Editing a nanobody against an HxsD-like protein

The target is an HxsD-like protein from Negativicutes, possibly a single domain of it: MNDSRDVKKSIMREYPQLLYPRSVIEQAVSDYAHICRIDLQTGPQVTICRFYDSRAPLQLTVQEFSNYLIELINKRGTSCLS

The starting nanobody, numbered sequentially along its chain, is: QVQLQESGGGLVQAGGSLRLSCVASGRTVSKLIMVWFRQAPGKERKFVAAIGSRTIVYAESVKGRFTISRDNAKNTVHLQMNSLKPEDTAVYYCHSLDRPRKADYWGKGTQVTVSS

The two are predicted to dock like this:
């Protein structure tokens, strides 16, 4: 009866595939598996990530994940240029 | 393997200040998500503050009073605690999450006691 007030916290983010390759997102999800749960929904133009059950505060985890995506993109660009 | 060592706890009167430190070894703190938790007697551990690469988050109960910071040269994370209240009395734990190692680490804790 009182279960309607226990809302499981989650955060959703959309990542345009033009800017964030799917393979980069998949790598980041794998690297974060011990930190939080991330469910992917992949569409034709965006990838949607739902973040929940985080060992760190959820808002911080999501922002750090987004920063990590940029790091991975930059690393791949650097590797291609070498 | 990361080792964490907290320090700076002690006894202080309400309204006073303390500065906690968490020194890490085995990994640079800039590559870790660092979290402070506290545990009052008979209660579960509760989140206090966290610092990532560019992001800081505080529990609502400590916003405006506590400040988390990182000193990369000393591989240390600090928790500056101002305007302390008796309700802040707890063991404070430093906790880290390491993405590449897929592991987490805990310090042994440091006691903070705030007298009225």
């Amino acid at each position: 009866m009182n279960d309607s007030r226990d809302v499981k916290k989650s955060i959703m983010r959309e990542y345009p595939q033009l800017l964030y390759p799917r393979s980069v997102i998949e790598q980041a999800v794998s690297d974060y598996a011990h930190i939080c749960r991330i469910d992917l929904q992949t569409g034709p133009q965006v990838t949607i990530c739902r973040f929940y059950d985080s060992r760190a505060p959820l808002q911080l985890t999501v922002q750090e994940f987004s920063n990590y995506l940029i790091e991975l993109i930059n690393k791949r660009g650097t590797s291609c240029l070498s | 393997q990361v080792q964490l060592q907290e320090s700076g706890g002690g006894l202080v009167q309400a309204g006073g200040s303390l500065r906690l430190s968490c020194v890490a070894s085995g990994r640079t703190v800039s590559k870790l998500i660092m979290v402070w938790f506290r545990q009052a007697p008979g209660k579960e551990r509760k989140f206090v503050a966290a610092i990532g690469s560019r992001t800081i988050v505080y529990a609502e109960s400590v916003k405006g009073r506590f400040t988390i910071s990182r000193d990369n040269a000393k591989n240390t994370v600090h928790l500056q605690m101002n305007s302390l209240k008796p309700e802040d009395t707890a063991v404070y734990y430093c906790h880290s999450l390491d993405r590449p190692r897929k592991a987490d680490y805990w310090g042994k804790g440091t006691q903070v006691t705030v007298s009225s």

Structures and binding outcomes here are all computed predictions rather than measurements.

Step 1. Is the interaction with the target likely to be reinforced by G52Y?

Result: No, it is predicted to be badly undermined. The binder's Gly52, in CDR2, only grazes target Leu60 and Glu64, and the tyrosine variant yields no reliable complex. There may be no room for a ring where this loop meets the target's helix.

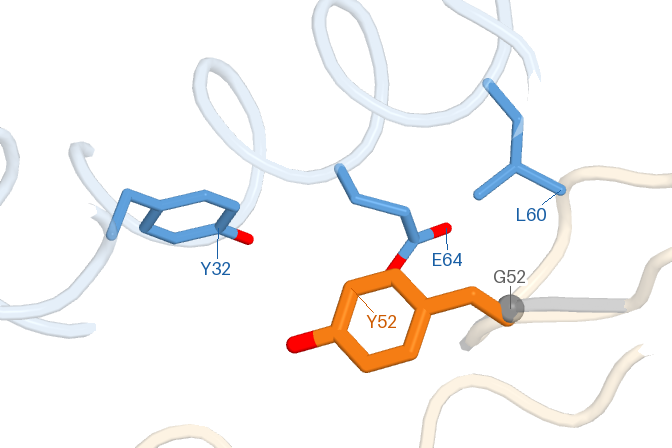
G52Y, overlaid on the earlier pose near target Tyr32, Leu60 and Glu64, with the old side chain gray, the new one orange and target residues blue. Throughout, dashed lines are the polar contacts of just the one model drawn; the text goes by what most predictions agree on, which may be fewer bonds.

Step 2. Does A103T make this nanobody a better binder?

Result: No, a worse one, by prediction. Ala103 in CDR3 makes a backbone hydrogen bond with target His34, and with threonine the binder cannot be placed confidently. A branched side chain might disturb the backbone geometry behind that bond.

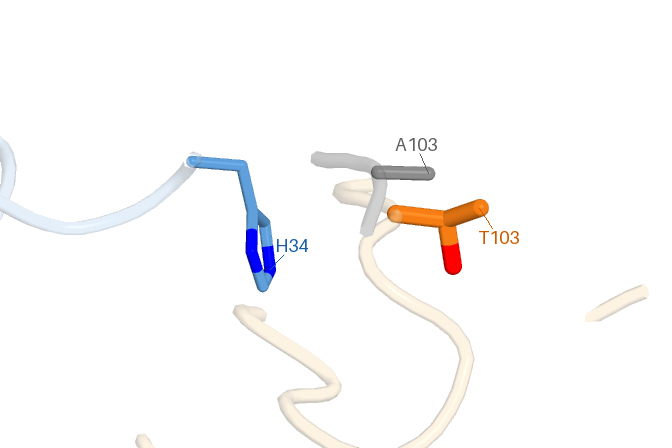
A103T beside target His34.

Step 3. Would I33V+A103Q hurt the binder's grip on the target?

Result: Yes, it is expected to weaken binding sharply. Ile33 in CDR1 rests against target Leu60 and Glu64. Valine shortens that side chain, while glutamine adds bulk at the binder position facing target His34. No dependable pose emerges, and either edit could be responsible.

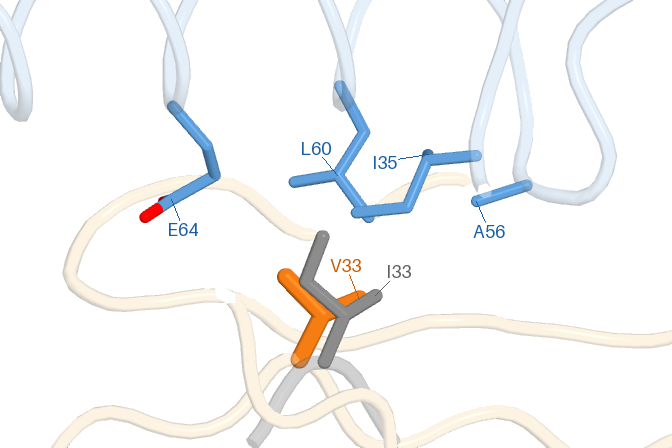
I33V with target Ile35, Ala56, Leu60 and Glu64.

Step 4. Can I order S53D without worrying about losing binding?

Result: No, predicted binding drops. Ser53 in CDR2 hydrogen-bonds to target Glu64 through both backbone and side chain. The aspartate variant has no trustworthy pose, plausibly because it puts a negative charge beside target Glu64 and Glu71.

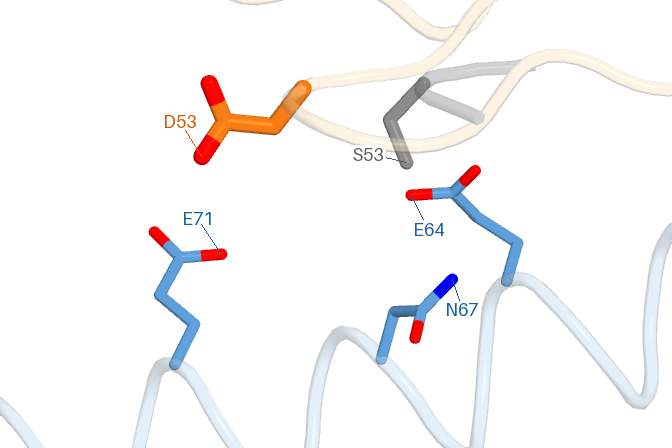
S53D near target Glu64, Asn67 and Glu71.

Step 5. Is the A50I+G52F variant expected to bind less well than the baseline?

Result: Yes, weaker binding is predicted. In CDR2, Ala50 lies against target Pro57 and Gly52 skims target Leu60 and Glu64. Enlarging both leaves the binding mode uncertain. Crowding would fit with step 1, though the two edits cannot be separated.

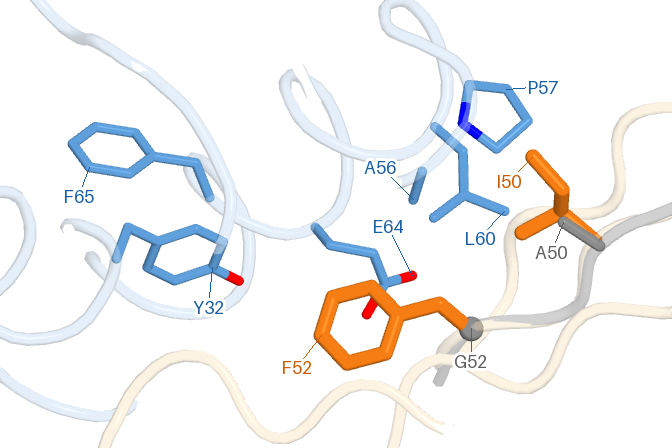
A50I+G52F, overlaid on the earlier pose, with target Tyr32, Pro57, Leu60 and Glu64.

Step 6. What happens to binding in the R99H variant?

Result: It is predicted to go up, and R99H enters the baseline. Like the arginine before it, this CDR3 histidine packs against target Tyr32 and Tyr68, where a ring may suit the aromatic surroundings.

Elsewhere, binder Lys31 gains a salt bridge with target Glu71. Binder Lys102 trades its contacts with target Ser30 and His34 for packing on Asp31, and binder Leu97 leaves target Ala56. The benefit could come from this rearrangement as much as from the histidine itself.

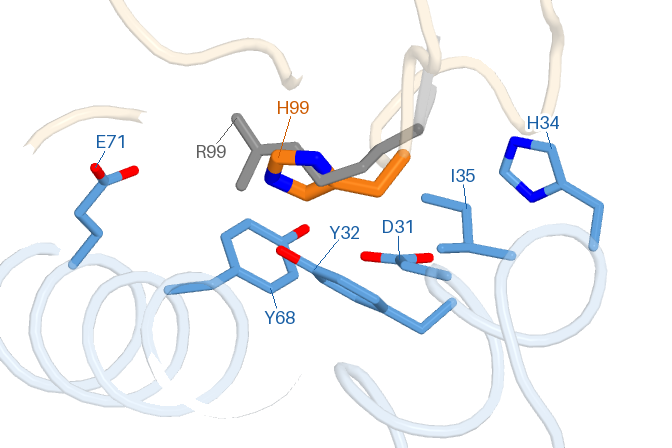
R99H among target Asp31, Tyr32, Tyr68 and Glu71.

Step 7. Is the interaction likely to be reinforced by S53K?

Result: No, it is expected to be undermined. Lysine keeps the backbone hydrogen bond to target Glu64 and forms a salt bridge with Glu71, but gives up the serine's side-chain bonds to Glu64 and Asn67. Binder Lys31 also loses its own bridge to Glu71, so the new charge pair may merely replace an existing one. Small gains at binder Arg54, Leu97 and His99 apparently do not compensate.

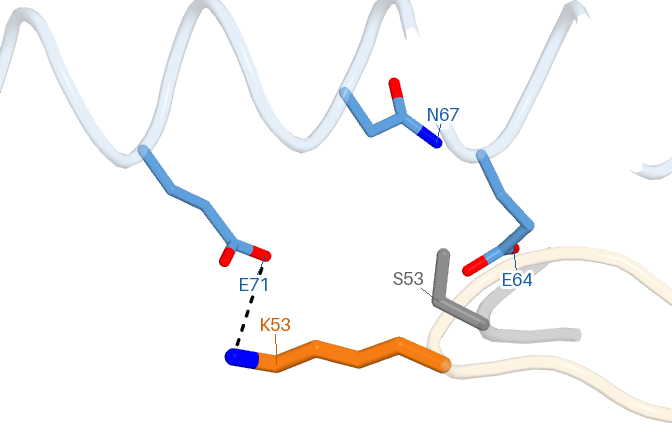
S53K with target Glu64, Asn67 and Glu71.

Step 8. Does R54K+D104R make for a better binder?

Result: No, the prediction is for a much worse one. Arg54 in CDR2 only brushes target Glu64 and Asn67, whereas Asp104 in CDR3 forms a salt bridge with target Arg55. The variant has no credible pose. Facing that arginine with another arginine is the likelier cause, although it is not tested alone.

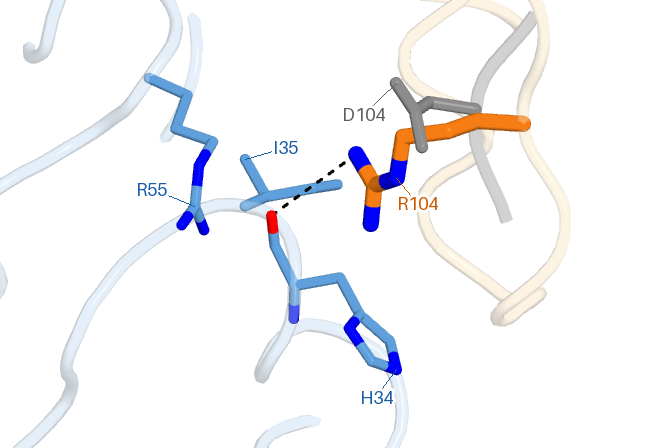
D104R near target His34, Ile35 and Arg55.

Step 9. Would L97K+D98W hurt the binder's grip?

Result: Yes, modelled binding weakens greatly, and no reliable complex forms. In CDR3, Leu97 packs against target Ile35 and Arg55, and Asp98 makes a backbone hydrogen bond with target His34. Lysine would bring a positive charge to a greasy contact beside an arginine, and tryptophan could distort the loop. Either might account for the loss.

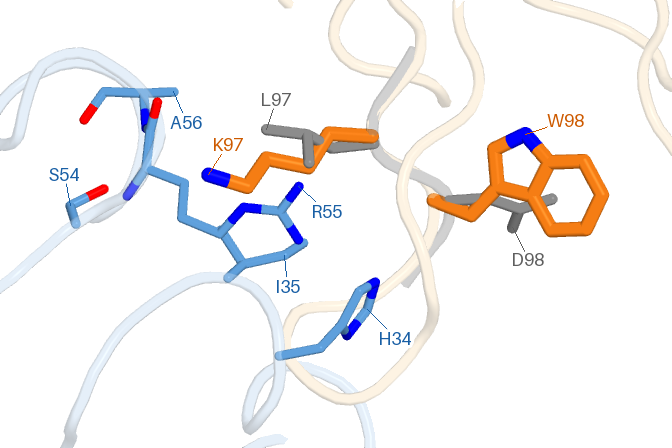
L97K+D98W, overlaid on the earlier pose, with target His34, Ile35 and Arg55.

Step 10. Can I order A103N without risking a loss of binding?

Result: No, computed binding drops. Asparagine preserves the backbone hydrogen bond with target His34. Binder Thr55, His99 and Lys102 even gain contacts, while binder Lys31 loses its salt bridge with target Glu71. These mixed changes do not clearly explain the decline, but it echoes the other enlargements of Ala103.

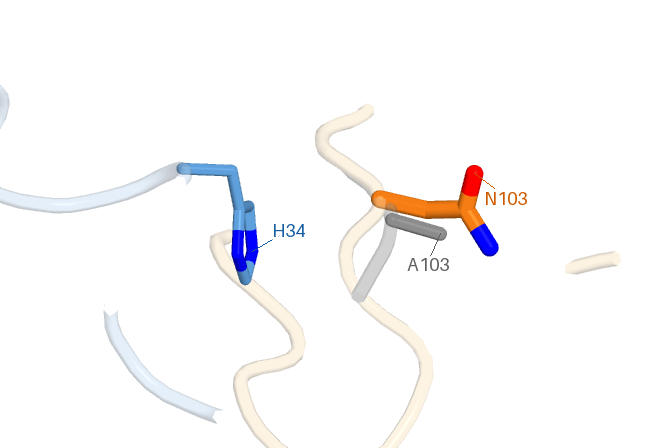
A103N beside target His34.

Step 11. Is the A50I+L97I variant predicted to bind less well than the baseline?

Result: Yes, far weaker binding is expected. Binder Ala50 touches target Pro57, and binder Leu97 touches target Ile35 and Arg55. With isoleucine at both, the model finds no convincing placement. Both sites remain hydrophobic, so shape is probably the problem at one or both.

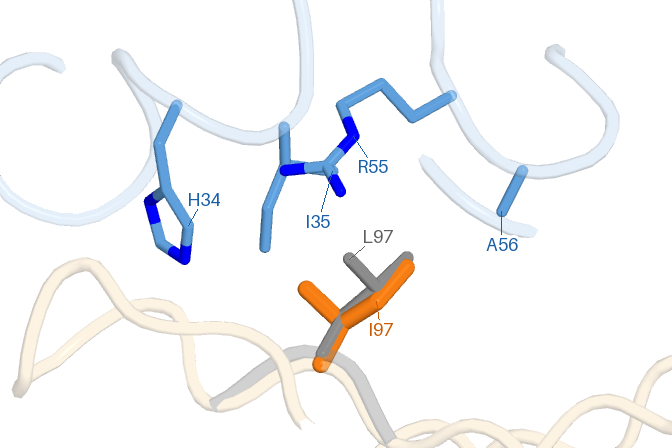
L97I, overlaid on the earlier pose, with target Ile35, Arg55 and Ala56.

Step 12. What happens to binding with K102S?

Result: It is predicted to fall steeply. Lys102 in CDR3 lies against target Asp31, and the serine variant cannot be positioned with confidence. The lysine's reach, its positive charge near an acidic residue, or both appear to matter.

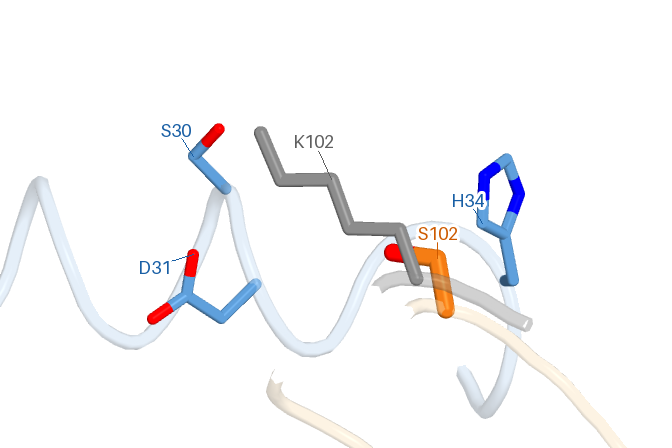
K102S near target Ser30, Asp31 and His34.

Step 13. Is the interaction likely to be reinforced by S53G+D98Y?

Result: No, it is predicted to be severely undermined, with no dependable pose. Glycine removes the binder hydroxyl that bonds to target Glu64 and Asn67. Tyrosine places a large ring where binder Asp98 makes its backbone bond with target His34. This resembles step 9, but neither aromatic replacement of Asp98 is tried alone.

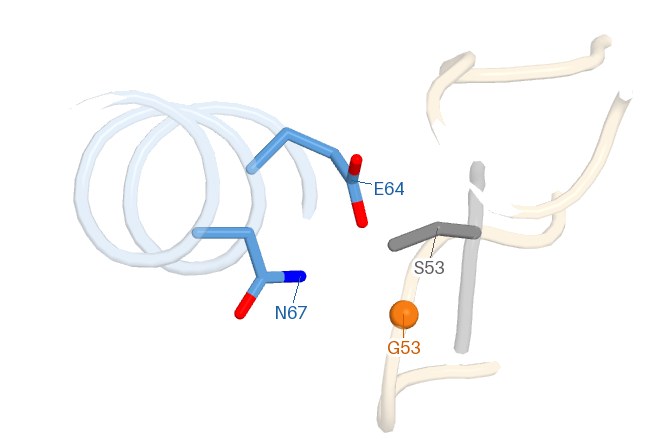
S53G with target Glu64 and Asn67.

Step 14. Does R54W+H99R make the nanobody a better binder?

Result: Yes, it is predicted to, and this becomes the baseline. Where binder Arg54 made only glancing contact, tryptophan packs along target Glu64, Asn67, Tyr68 and Glu71 and makes a backbone hydrogen bond with Glu64. The restored Arg99 keeps the contacts with target Tyr32 and Tyr68, adds Asp31 and Ile35, and hydrogen-bonds to Tyr68. Binder Thr55, Leu97 and Lys102 gain packing, while Ile33 and the Ser53 side chain lose contact with target Glu64, and the bridge from binder Lys31 to Glu71 disappears.

Because H99R undoes step 6, this design differs from the start only by R54W. That points to the tryptophan, whose broad ring probably covers the helix surface better than a flexible arginine.

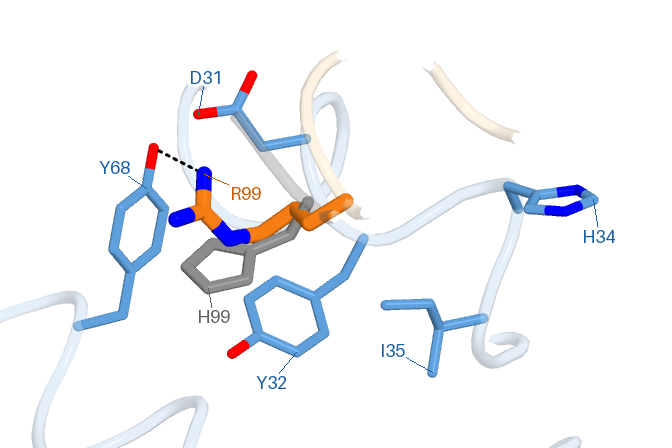
H99R among target Asp31, Tyr32, Ile35 and Tyr68.

Step 15. Would V35L+S53K hurt the binder's grip?

Result: No, it is expected to improve it, and both edits join the baseline. Binder Val35 in CDR1 hardly reaches target Pro57, whereas the longer leucine packs against Ala56, although binder Ala50 loses its packing on Pro57. Lys53 keeps the backbone bond to target Glu64 and adds a salt bridge with Glu71.

Unlike in step 7, the serine has no side-chain bonds to give up, and binder Lys31 has no bridge to lose. That may make lysine more useful here, but the leucine could equally be supplying the gain.

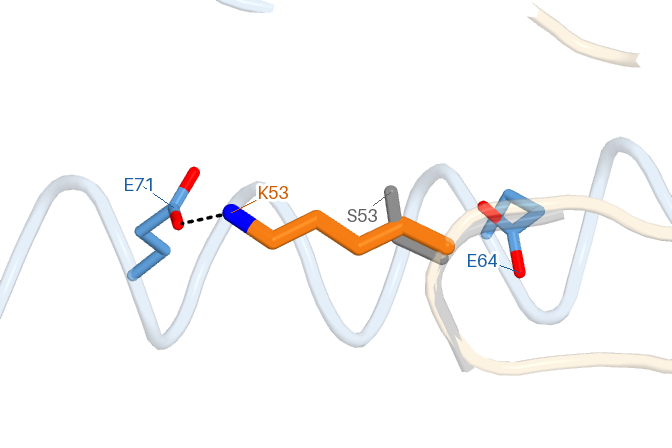
S53K with target Glu64 and Glu71.

Step 16. Can I order A50S+I51L without worrying about losing binding?

Result: Yes, predicted binding holds about steady, and the baseline is kept. In CDR2, Ala50 now only skims target Pro57 and Leu60, and serine settles against Pro57. Binder position 51 scarcely meets target Leu60 with either side chain. Such conservative edits at light contacts seem to be tolerated.

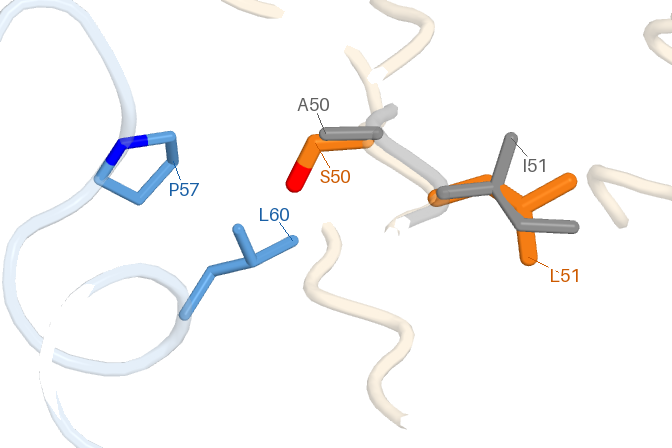
A50S+I51L near target Pro57 and Leu60.

The best design comes from step 15 and carries V35L+S53K+R54W. Its interface is modelled with confidence, and it is predicted to bind far better than the start.

Its sequence is: QVQLQESGGGLVQAGGSLRLSCVASGRTVSKLIMLWFRQAPGKERKFVAAIGKWTIVYAESVKGRFTISRDNAKNTVHLQMNSLKPEDTAVYYCHSLDRPRKADYWGKGTQVTVSS

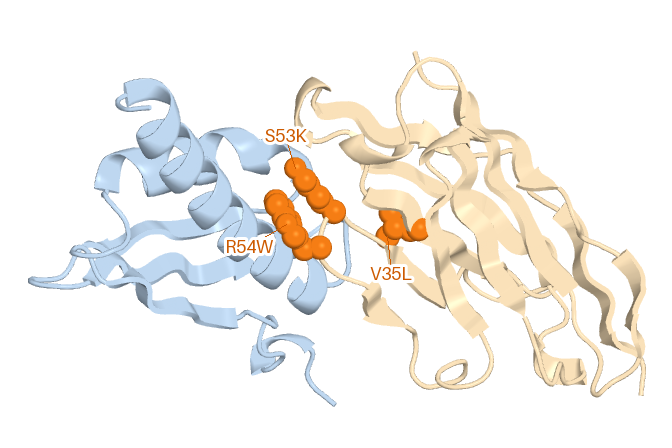
The final complex, with the target pale blue, the binder pale orange and the side chains that differ from the start shown as orange spheres.

For this target, the predictions favor a CDR2 that lies along the helix from Leu60 to Glu71. A large aromatic at binder position 54 has the clearest support. Binder residues 53 to 55 hydrogen-bond to target Glu64, and lysine at 53 can pair with Glu71, though it appears in an improved design only alongside Trp54 and Leu35. Hydrophobic binder residues Ile33, Leu35, Phe47, Val57 and Leu97 cover the patch around target Ala56, Pro57 and Leu60.

In CDR3, the predictions favor arginine or histidine at 99 against target Tyr32 and Tyr68, lysine at 102, a small alanine at 103 beside target His34, and an acidic residue at 104 facing target Arg55. They disfavor aspartate at binder position 53, tyrosine at 52, serine at 102 and larger side chains at 103. On the weaker evidence of paired edits, they also argue against isoleucine at 50, phenylalanine at 52, replacing Leu97, aromatics at 98 and a positive charge at 104.